Designing an antibody against the molybdopterin synthase sulfur carrier subunit

A glycine sits at the very tip of this target's tail, where it carries sulfur for molybdenum cofactor synthesis. The target is the molybdopterin synthase sulfur carrier subunit from Pseudomonadota, and the binder is an antibody Fv. All structures and outcomes here are computed, so a prediction, not an experiment, settles each verdict.

Target sequence: MIRILYFASLRERLGSDGETVSDAPGSVAALRAALAARGGDWQQAFAGDQRVLVAVNQEMADDASLLKDGDEVGFFPPVTGG

Starting design: VH: EVQLVESGPGLVQPSQSLSITCTVSGFSMNWVLFHWVRQSPGKGLEWLGVIWFNGSTDYNAAFISRLSITKDNSKSQVFFKMNSLQPNDTAVYYCDRDSMANEGERYWGQGTLVTVSA VL: DVLMTQSPLSLPVSLGDQASISCRSSQTVQDEDGFNYLEWYLQKPGQSPKLLIYKGSDRAYGVPDRFSGSGSGTDFTLKISRVEAEDLGVYYCFQILHLPLTFGGGTKLEIK

Computed backbone of the complex, before any changes:
Amino acid sequence: MIRILYFASLRERLGSDGETVSDAPGSVAALRAALAARGGDWQQAFAGDQRVLVAVNQEMADDASLLKDGDEVGFFPPVTGG
Amino acid sequence: EVQLVESGPGLVQPSQSLSITCTVSGFSMNWVLFHWVRQSPGKGLEWLGVIWFNGSTDYNAAFISRLSITKDNSKSQVFFKMNSLQPNDTAVYYCDRDSMANEGERYWGQGTLVTVSA
Amino acid sequence: DVLMTQSPLSLPVSLGDQASISCRSSQTVQDEDGFNYLEWYLQKPGQSPKLLIYKGSDRAYGVPDRFSGSGSGTDFTLKISRVEAEDLGVYYCFQILHLPLTFGGGTKLEIK
């Protein structure tokens, strides 16, 4: 089970501040693909261009990062002013 | 309720170091940033730096040679240290919490006055 | 550093008047997605600054709807539709796109 948090403008785009996924994908790449497969706003946010940054358990991560049960995954846009 | 309380020395002699502790309560330390800002009559509000949720820092280049921001999540404390103070560093020093989850909620401490004797 | 210029420096008004405060940045504070990284703060006498507006136009939690922010890029305006006595203080704009983050010089709202 993985907890997902959406931050900044991504919350507005998706209409959600977070969700829980019961079956953990093996990696961040797999998680992005699963989210993009929903279509619509998720596809636009997560498909292909990597504009969305990711952190796993408070540490910056990349697509190769592995995910395990109990992980907390934060997604946010690349531009931050603070 | 969310609280931030700055605790500093009040009076500092020229060339000495300044240490301020920001003690926070009423929220999780996860996914938050802490900014340090000072306010003086001559220069108004000046942003000094920020510590990110993962402990990374960004500093104002004008202060980077003498400024260090750290934190201890287990104690809910953020630490500010600035070296080589001069009289023009006299100001009220603030910590403030910036939440990635709640951008419209920003909480500042009451500030602590630091006077550097002339 | 991005220079934030506010006008006017002092704004005397009567209760019930509309007030308008301008903030101009020396560089755009809008990103490529069109988001404005511009905040407005009010500092009442004897208090720390309090967030009013973020992203140029979004009201912070608990801020009355008589406060509105507008503008984009380099030119921003804070409006108060009907000034109340509790609105007295100094208003600051603050940009959060470019390091170092920088404040405007302030606009003092005075009730006549």
């Amino acid at each position: 089970m993985i907890r997902i948090l959406y931050f900044a403008s991504l919350r507005e785009r998706l209409g959600s501040d977070g969700e829980t996924v019961s079956d953990a994908p093996g990696s961040v790449a797999a998680l992005r693909a699963a989210l993009a497969a929903r279509g619509g706003d998720w596809q636009q946010a997560f498909a292909g261009d990597q504009r969305v940054l990711v952190a796993v358990n408070q540490e910056m991560a990349d697509d190769a990062s592995l995910l395990k049960d109990g992980d907390e995954v934060g997604f946010f846009p690349p531009v931050t002013g603070g | 309720e969310v609280q931030l309380v700055e605790s500093g020395p009040g009076l500092v002699q020229p060339s000495q170091s300044l240490s301020i502790t920001c003690t926070v309560s009423g929220f999780s330390m996860n996914w938050v940033l802490f900014h340090w800002v000072r306010q003086s009559p001559g220069k108004g509000l000046e942003w000094l730096g920020v510590i990110w949720f993962n402990g990374s820092t960004d500093y104002n280049a004008a202060f980077i040679s003498r400024l260090s921001i750290t934190k201890d999540n287990s104690k809910s404390q953020v630490f500010f240290k600035m070296n080589s103070l001069q009289p023009n560093d006299t100001a009220v020093y603030y910590c403030d919490r910036d939440s990635m989850a709640n951008e419209g909620e920003r909480y500042w401490g009451q500030g602590t006055l630091v006077t550097v004797s002339a | 550093d991005v220079l934030m210029t506010q006008s006017p420096l002092s704004l005397p008004v009567s209760l019930g008047d509309q007030a308008s405060i301008s903030c101009r940045s020396s560089q755009t504070v809008q990103d490529e997605d069109g988001f404005n990284y511009l905040e407005w703060y009010l500092q009442k006498p004897g208090q720390s600054p309090k967030l009013l507006i973020y992203k140029g136009s979004d009201r912070a939690y608990g801020v009355p709807d008589r406060f509105s922010g507008s503008g984009s890029g380099t030119d921003f305006t804070l409006k108060i539709s009907r000034v109340e006595a509790e609105d007295l203080g100094v208003y600051y704009c603050f940009q959060i796109l470019h390091l170092p983050l920088t404040f405007g010089g302030g606009t003092k709202l005075e009730i006549k």

H: and L: mark the binder's heavy and light chains, and residues without a prefix belong to the target. Numbering runs sequentially along each chain. Each mutant is made from the best design so far, called the parent, and compared with it.

H:E103, in CDR-H3, rests against A8 and forms a salt bridge with R11. After H:E103K, is the antibody predicted to bind more or less avidly?

Result: More avidly, it seems, and this mutant becomes the parent. The lysine finds no steady partner, and H:M100 trades its backbone hydrogen bond to R11 for one with the backbone of A8. H:N102 now meets A8, and H:N30 hydrogen-bonds to Q58. The benefit may be indirect, with these adjustments outweighing the lost salt bridge.

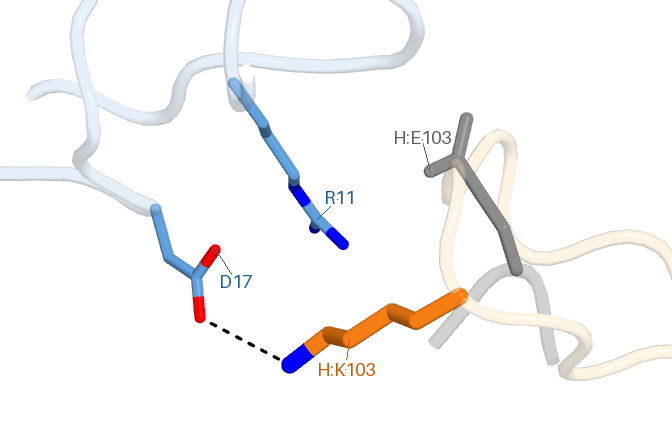
H:E103K is shown with the old side chain in gray, the new one in orange, and target residues R11 and D17 in blue. Only one of the repeated predictions is pictured each time, with dashes for its possible hydrogen bonds; the description keeps to bonds found in a majority of the models.

H:W31, in CDR-H1, lies across L5, F7, A55, Q58, E72 and G74, hydrogen-bonding to E72 and, through the backbone, to Q58. L:K55, in CDR-L2, pairs its charge with E12. What's the likely effect of H:W31L/L:K55N?

Result: A large predicted loss in binding, with no reliable placement of the antibody. Leucine probably cannot cover the indole's broad footprint, and asparagine cannot keep the salt bridge. Either change could be responsible.

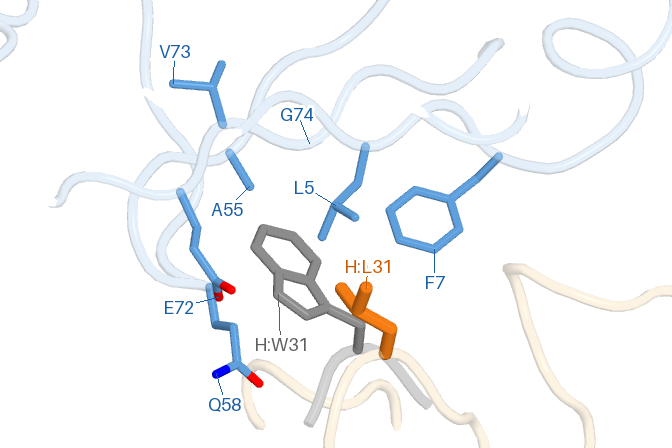
H:W31L is shown with L5, F7, A55, Q58, E72 and G74.

H:F53, in CDR-H2, sits against A55, Q58 and F76, while L:I96, in CDR-L3, only grazes T80. Would H:F53L/L:I96V tighten or loosen the grip on the target?

Result: Loosen it greatly, the prediction says, and the bound arrangement becomes uncertain. Both side chains shrink but stay hydrophobic. Losing the aromatic ring beside F76 is a plausible cause, though the two mutations are not separated.

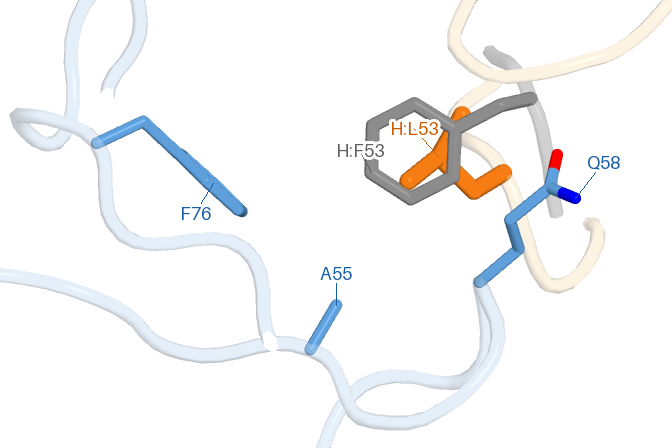
H:F53L is shown with A55, Q58 and F76.

The parent keeps H:F53 against those same residues, and H:A101, in CDR-H3, brushes R11. True or false: H:F53W/H:A101W would outperform the parent in binding.

Result: False, it is predicted to do far worse, and no convincing complex emerges. One or both tryptophans may be too bulky for the available space.

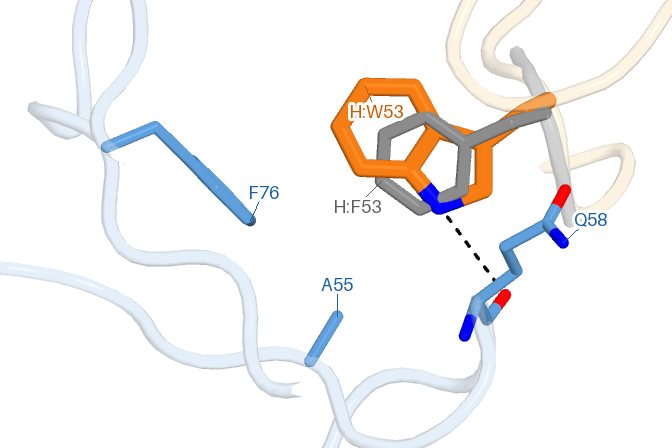
H:F53W is shown with A55, Q58 and F76.

H:N54, in CDR-H2, skims Q58, E59 and M60, and L:F35, in CDR-L1, leans on S9, E12 and R13. Where does H:N54S/L:F35H stand relative to the parent?

Result: Ahead in predicted binding, so both mutations carry forward. Serine keeps the same light contacts, while histidine packs only against S9. H:L33 gains contact with T80 and H:F53 with M60, although L:L97 loses a backbone hydrogen bond to T80. A smaller residue may let CDR-H2 settle, or a polar ring may suit the polar helix, but neither mutation can be credited alone.

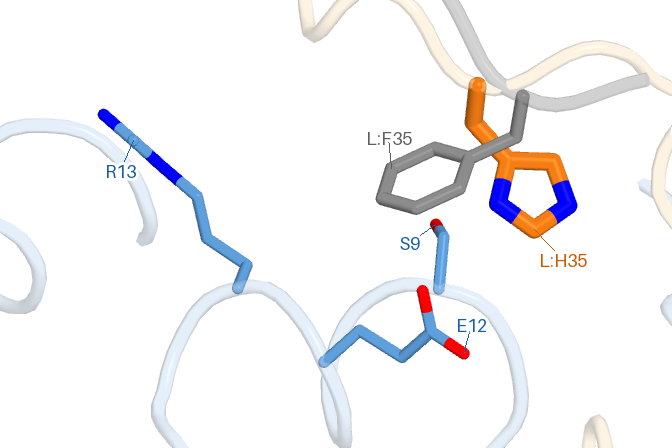
L:F35H is shown with S9, E12 and R13.

H:F53 now touches A55, Q58, M60 and F76. H:S99, in CDR-H3, just reaches F7, and L:D33, in CDR-L1, forms a salt bridge with R13. After H:F53W/H:S99D/L:D33G, is binding expected to be more or less avid?

Result: Far less avid, it seems, with no dependable structure to inspect. Possible causes are crowding by tryptophan, a charge beside the hydrophobic F7, and removal of the salt bridge. This is another steep decline involving H:F53W, again in company.

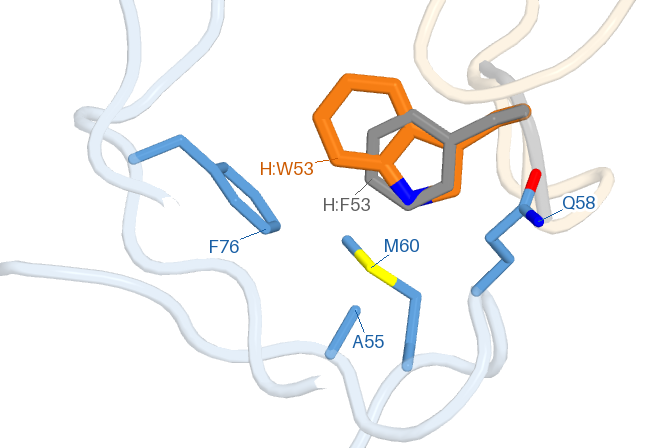
H:F53W is shown with A55, Q58, M60 and F76.

H:M100, in CDR-H3, rests on F7 and shares a backbone hydrogen bond with A8. L:D33 pairs with R13, and L:I96 lies against G81. What's the likely effect of H:M100H/L:D33S/L:I96Q?

Result: A large loss in modelled binding. Histidine still packs against F7 and also meets A8, but serine only grazes R13 and Q50, and glutamine hardly engages the tail. Neighbouring contacts with T80 and M60 disappear too. Giving up a charge pair while making two hydrophobic residues polar probably costs more than the new contacts return.

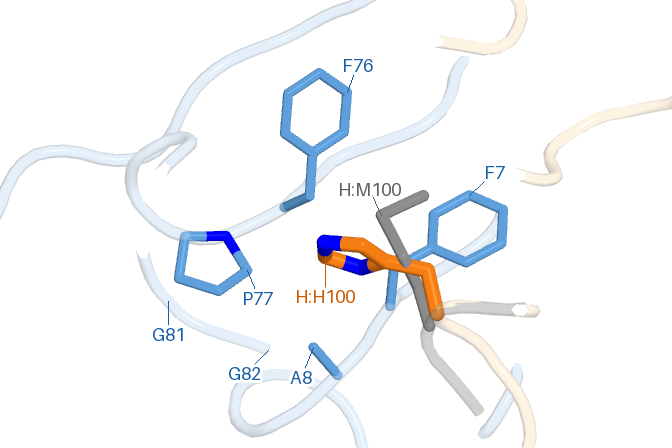
H:M100H is shown with F7, A8, F76, P77, G81 and G82.

H:S54 makes only glancing contact with Q58, E59 and M60. Would H:S54I tighten or loosen the grip?

Result: Loosen it sharply, by prediction, leaving the antibody without a trustworthy position. This single mutation shows that a lightly touching residue can matter greatly. Asparagine and serine are both tolerated here, so the branched, nonpolar isoleucine may crowd the loop or sit poorly beside Q58 and E59.

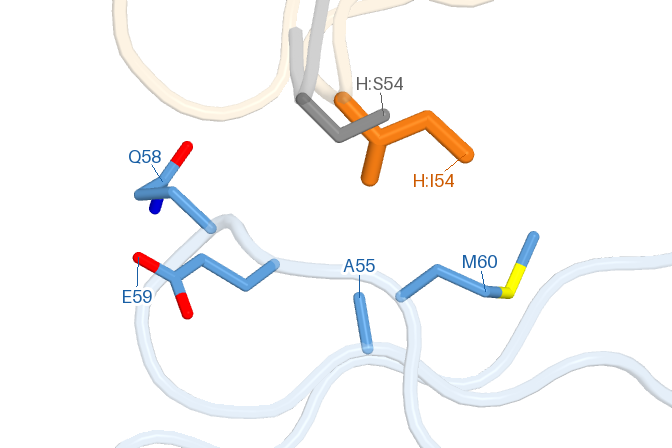
H:S54I is shown with A55, Q58, E59 and M60.

H:N30, in CDR-H1, touches and hydrogen-bonds to Q58. L:Y37, in CDR-L1, and L:L97, in CDR-L3, both press on V79. True or false: H:N30G/L:Y37W/L:L97V would outperform the parent.

Result: False, it is expected to bind less well. Glycine scarcely reaches Q58, and H:W31 loses its backbone hydrogen bond there. The new tryptophan meets S9 and G81 instead of V79, which the shorter valine only brushes. A weaker hold on both Q58 and V79 is the likely reason.

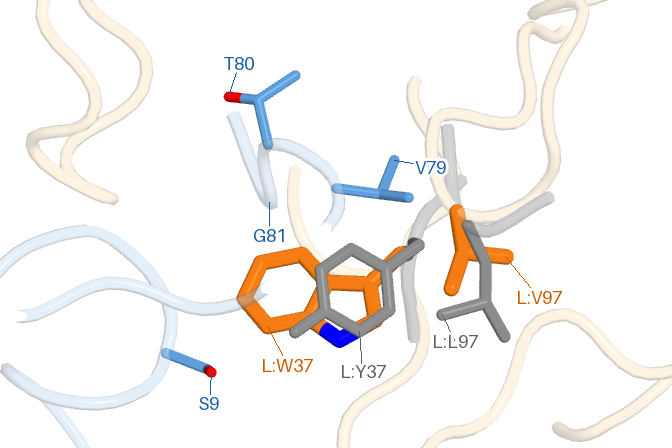
L:Y37W and L:L97V are shown with S9, V79, T80 and G81.

H:S54 lies at the edge of Q58, E59 and M60, while L:Y37 contacts V79 and L:I96 contacts G81. Where does H:S54R/L:Y37W/L:I96N stand relative to the parent?

Result: Far behind in predicted binding, and the complex is too uncertain to interpret. Arginine may be too large for the serine's place, and the light-chain mutations may disturb packing along the tail. Their shares cannot be told apart.

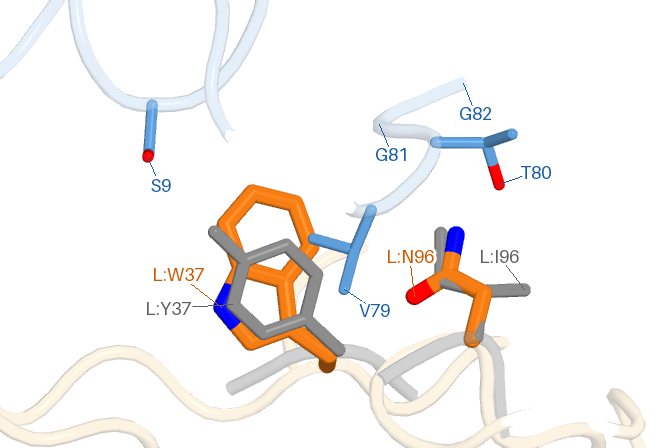
L:I96N and L:Y37W are shown with S9, V79, T80, G81 and G82.

In CDR-H3, H:D98 lightly touches T80, G81 and G82, and H:G104 just reaches G82. After H:D98N/H:G104T, does the antibody bind more or less avidly?

Result: Apparently neither; computed binding looks unchanged, and the parent stays. Asparagine grazes only G81, and threonine has no lasting contact. H:M100 gains F76 and L:L101 gains G81, while H:L33 loses T80 and contact with A8 passes from H:N102 to H:K103. These small exchanges may cancel.

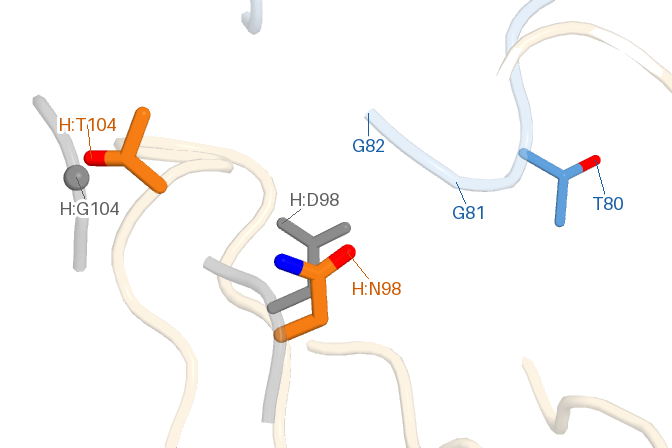
H:D98N and H:G104T are shown with T80, G81 and G82.

H:W31 still covers the patch around L5, F7 and E72. H:S56, in CDR-H2, brushes M60, and H:M100 holds F7 and the backbone of A8. What's the likely effect of H:W31S/H:S56L/H:M100W?

Result: A severe predicted loss in binding, with no credible bound structure. Serine offers little of tryptophan's surface, and the decline echoes that of the H:W31L-containing mutant. The added bulk at the other two positions could also contribute.

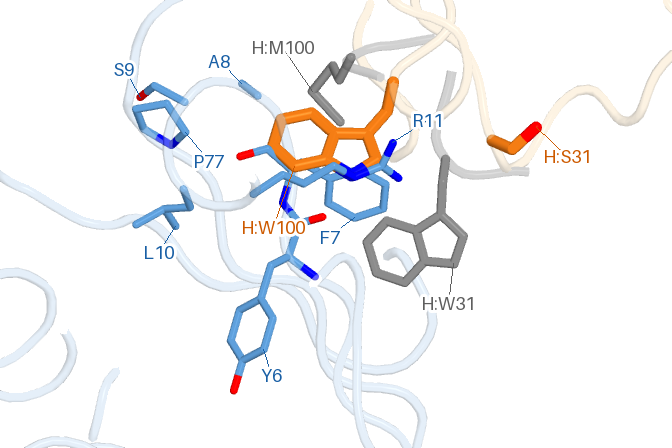
H:W31S and H:M100W are shown with target residues Y6 through R11 and P77.

H:S56 remains in faint contact with M60. Would H:S56R alone tighten or loosen the grip?

Result: Neither, likely; predicted binding is about the same, and the parent is kept. Despite its length, arginine also only skims M60, which suggests that it has room here but gains little.

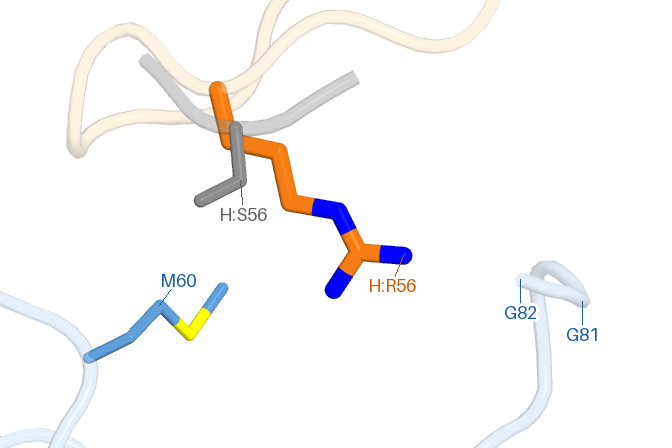
H:S56R is shown with M60, G81 and G82.

H:A101 makes a backbone hydrogen bond to R11, and L:H35 rests on S9. True or false: H:A101E/L:H35F would outperform the parent.

Result: False, the two are predicted to tie, so neither mutation is adopted here. Glutamate packs against R11 in place of the hydrogen bond. The restored phenylalanine touches S9 and R13, and L:D33 adds packing with R13. Histidine thus seems dispensable, although opposing effects of the two mutations could be hidden.

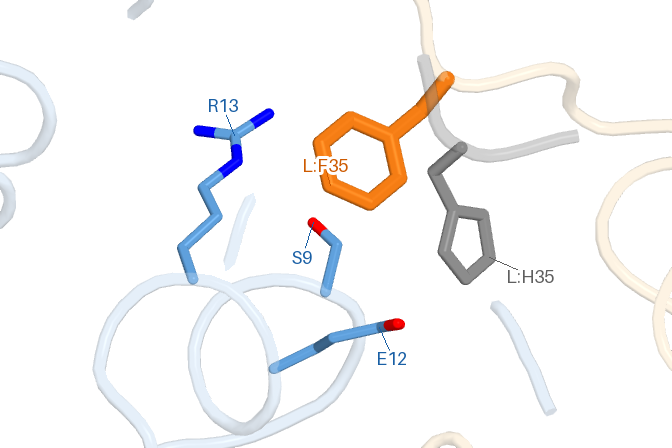
L:H35F is shown with S9, E12 and R13.

L:Y37 lies against V79 in the target's tail. Where does L:Y37V stand relative to the parent?

Result: Behind it in computed binding. Valine makes no stable contact with the target, and H:L33 loses T80. Hydrophobic character alone appears insufficient here, since the side chain must also reach V79.

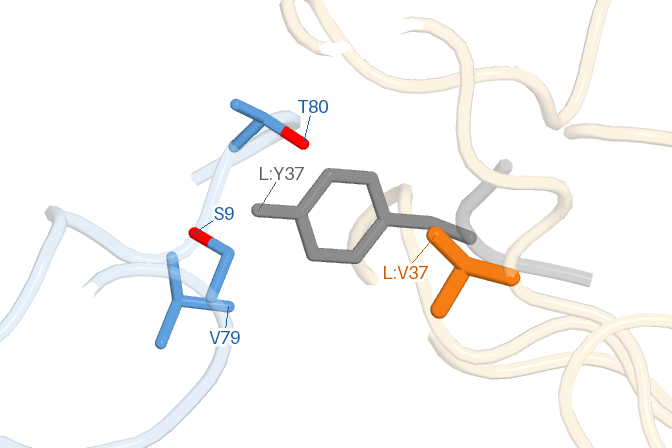
L:Y37V is shown with S9, V79 and T80.

H:S56 grazes M60, H:A101 has its backbone hydrogen bond to R11, and neighbouring H:N102 sits against A8. After H:S56R/H:A101E/H:N102K, is the antibody predicted to bind more or less avidly?

Result: Far more avidly, it seems, and all three mutations are kept. Arginine now packs against M60, glutamate meets F7 while retaining the backbone bond to R11, and lysine has no steady partner. The tail gains support as H:V50 touches T80, H:W52 touches V79, and H:D58 hydrogen-bonds to T80. Meanwhile H:F53 leaves M60, and the hydrogen bonds from H:N30 to Q58 and from H:M100 to A8 are lost.

A better seat for the tail may explain the gain. Since H:S56R ties on its own and H:A101E ties alongside L:H35F, the difference could come from H:N102K or from the combination.

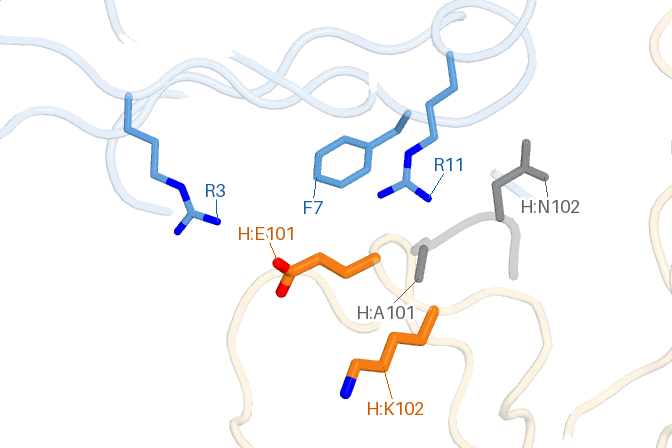
H:A101E and H:N102K are shown with R3, F7 and R11.

This last mutant is the best design overall. It carries H:N54S/H:S56R/H:A101E/H:N102K/H:E103K/L:F35H, has a confidently modelled interface, and is predicted to bind far better than the starting design.

Final design: VH: EVQLVESGPGLVQPSQSLSITCTVSGFSMNWVLFHWVRQSPGKGLEWLGVIWFSGRTDYNAAFISRLSITKDNSKSQVFFKMNSLQPNDTAVYYCDRDSMEKKGERYWGQGTLVTVSA VL: DVLMTQSPLSLPVSLGDQASISCRSSQTVQDEDGHNYLEWYLQKPGQSPKLLIYKGSDRAYGVPDRFSGSGSGTDFTLKISRVEAEDLGVYYCFQILHLPLTFGGGTKLEIK

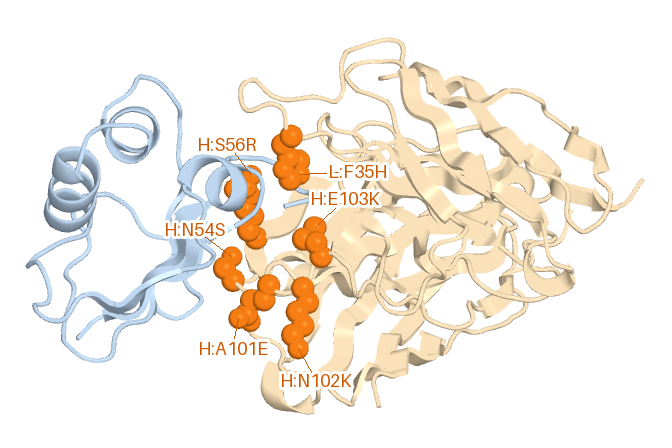
The whole final complex is shown with the target in pale blue, the binder in pale orange, and side chains that differ from the start as orange spheres.

What does this target want from a binder? The predictions favor aromatic cover over its exposed strands: tryptophan at H:31 across L5, F7, A55 and G74, with a hydrogen bond to E72, and phenylalanine at H:53 against A55, Q58 and F76. Methionine at H:100 adds packing on F7 and F76. Every mutant that replaces one of these fares far worse, though each also carries other mutations.

Along the tail, the predictions favor tyrosine at L:37 reaching V79, with hydrophobic support from H:V50, H:W52, L:I96 and L:L97. The helix takes polar partners, with L:D33 opposite R13, and L:K55 and L:H35 opposite E12. Charge pairing is an incomplete guide, however, because lysine at H:103 is preferred to a glutamate that pairs with R11. H:R56, H:E101 and H:K102 are favored as a set.

The clearest things to avoid, each shown by a single mutation, are isoleucine at H:54, where a small polar side chain fits the predictions best, and a short side chain such as valine at L:37.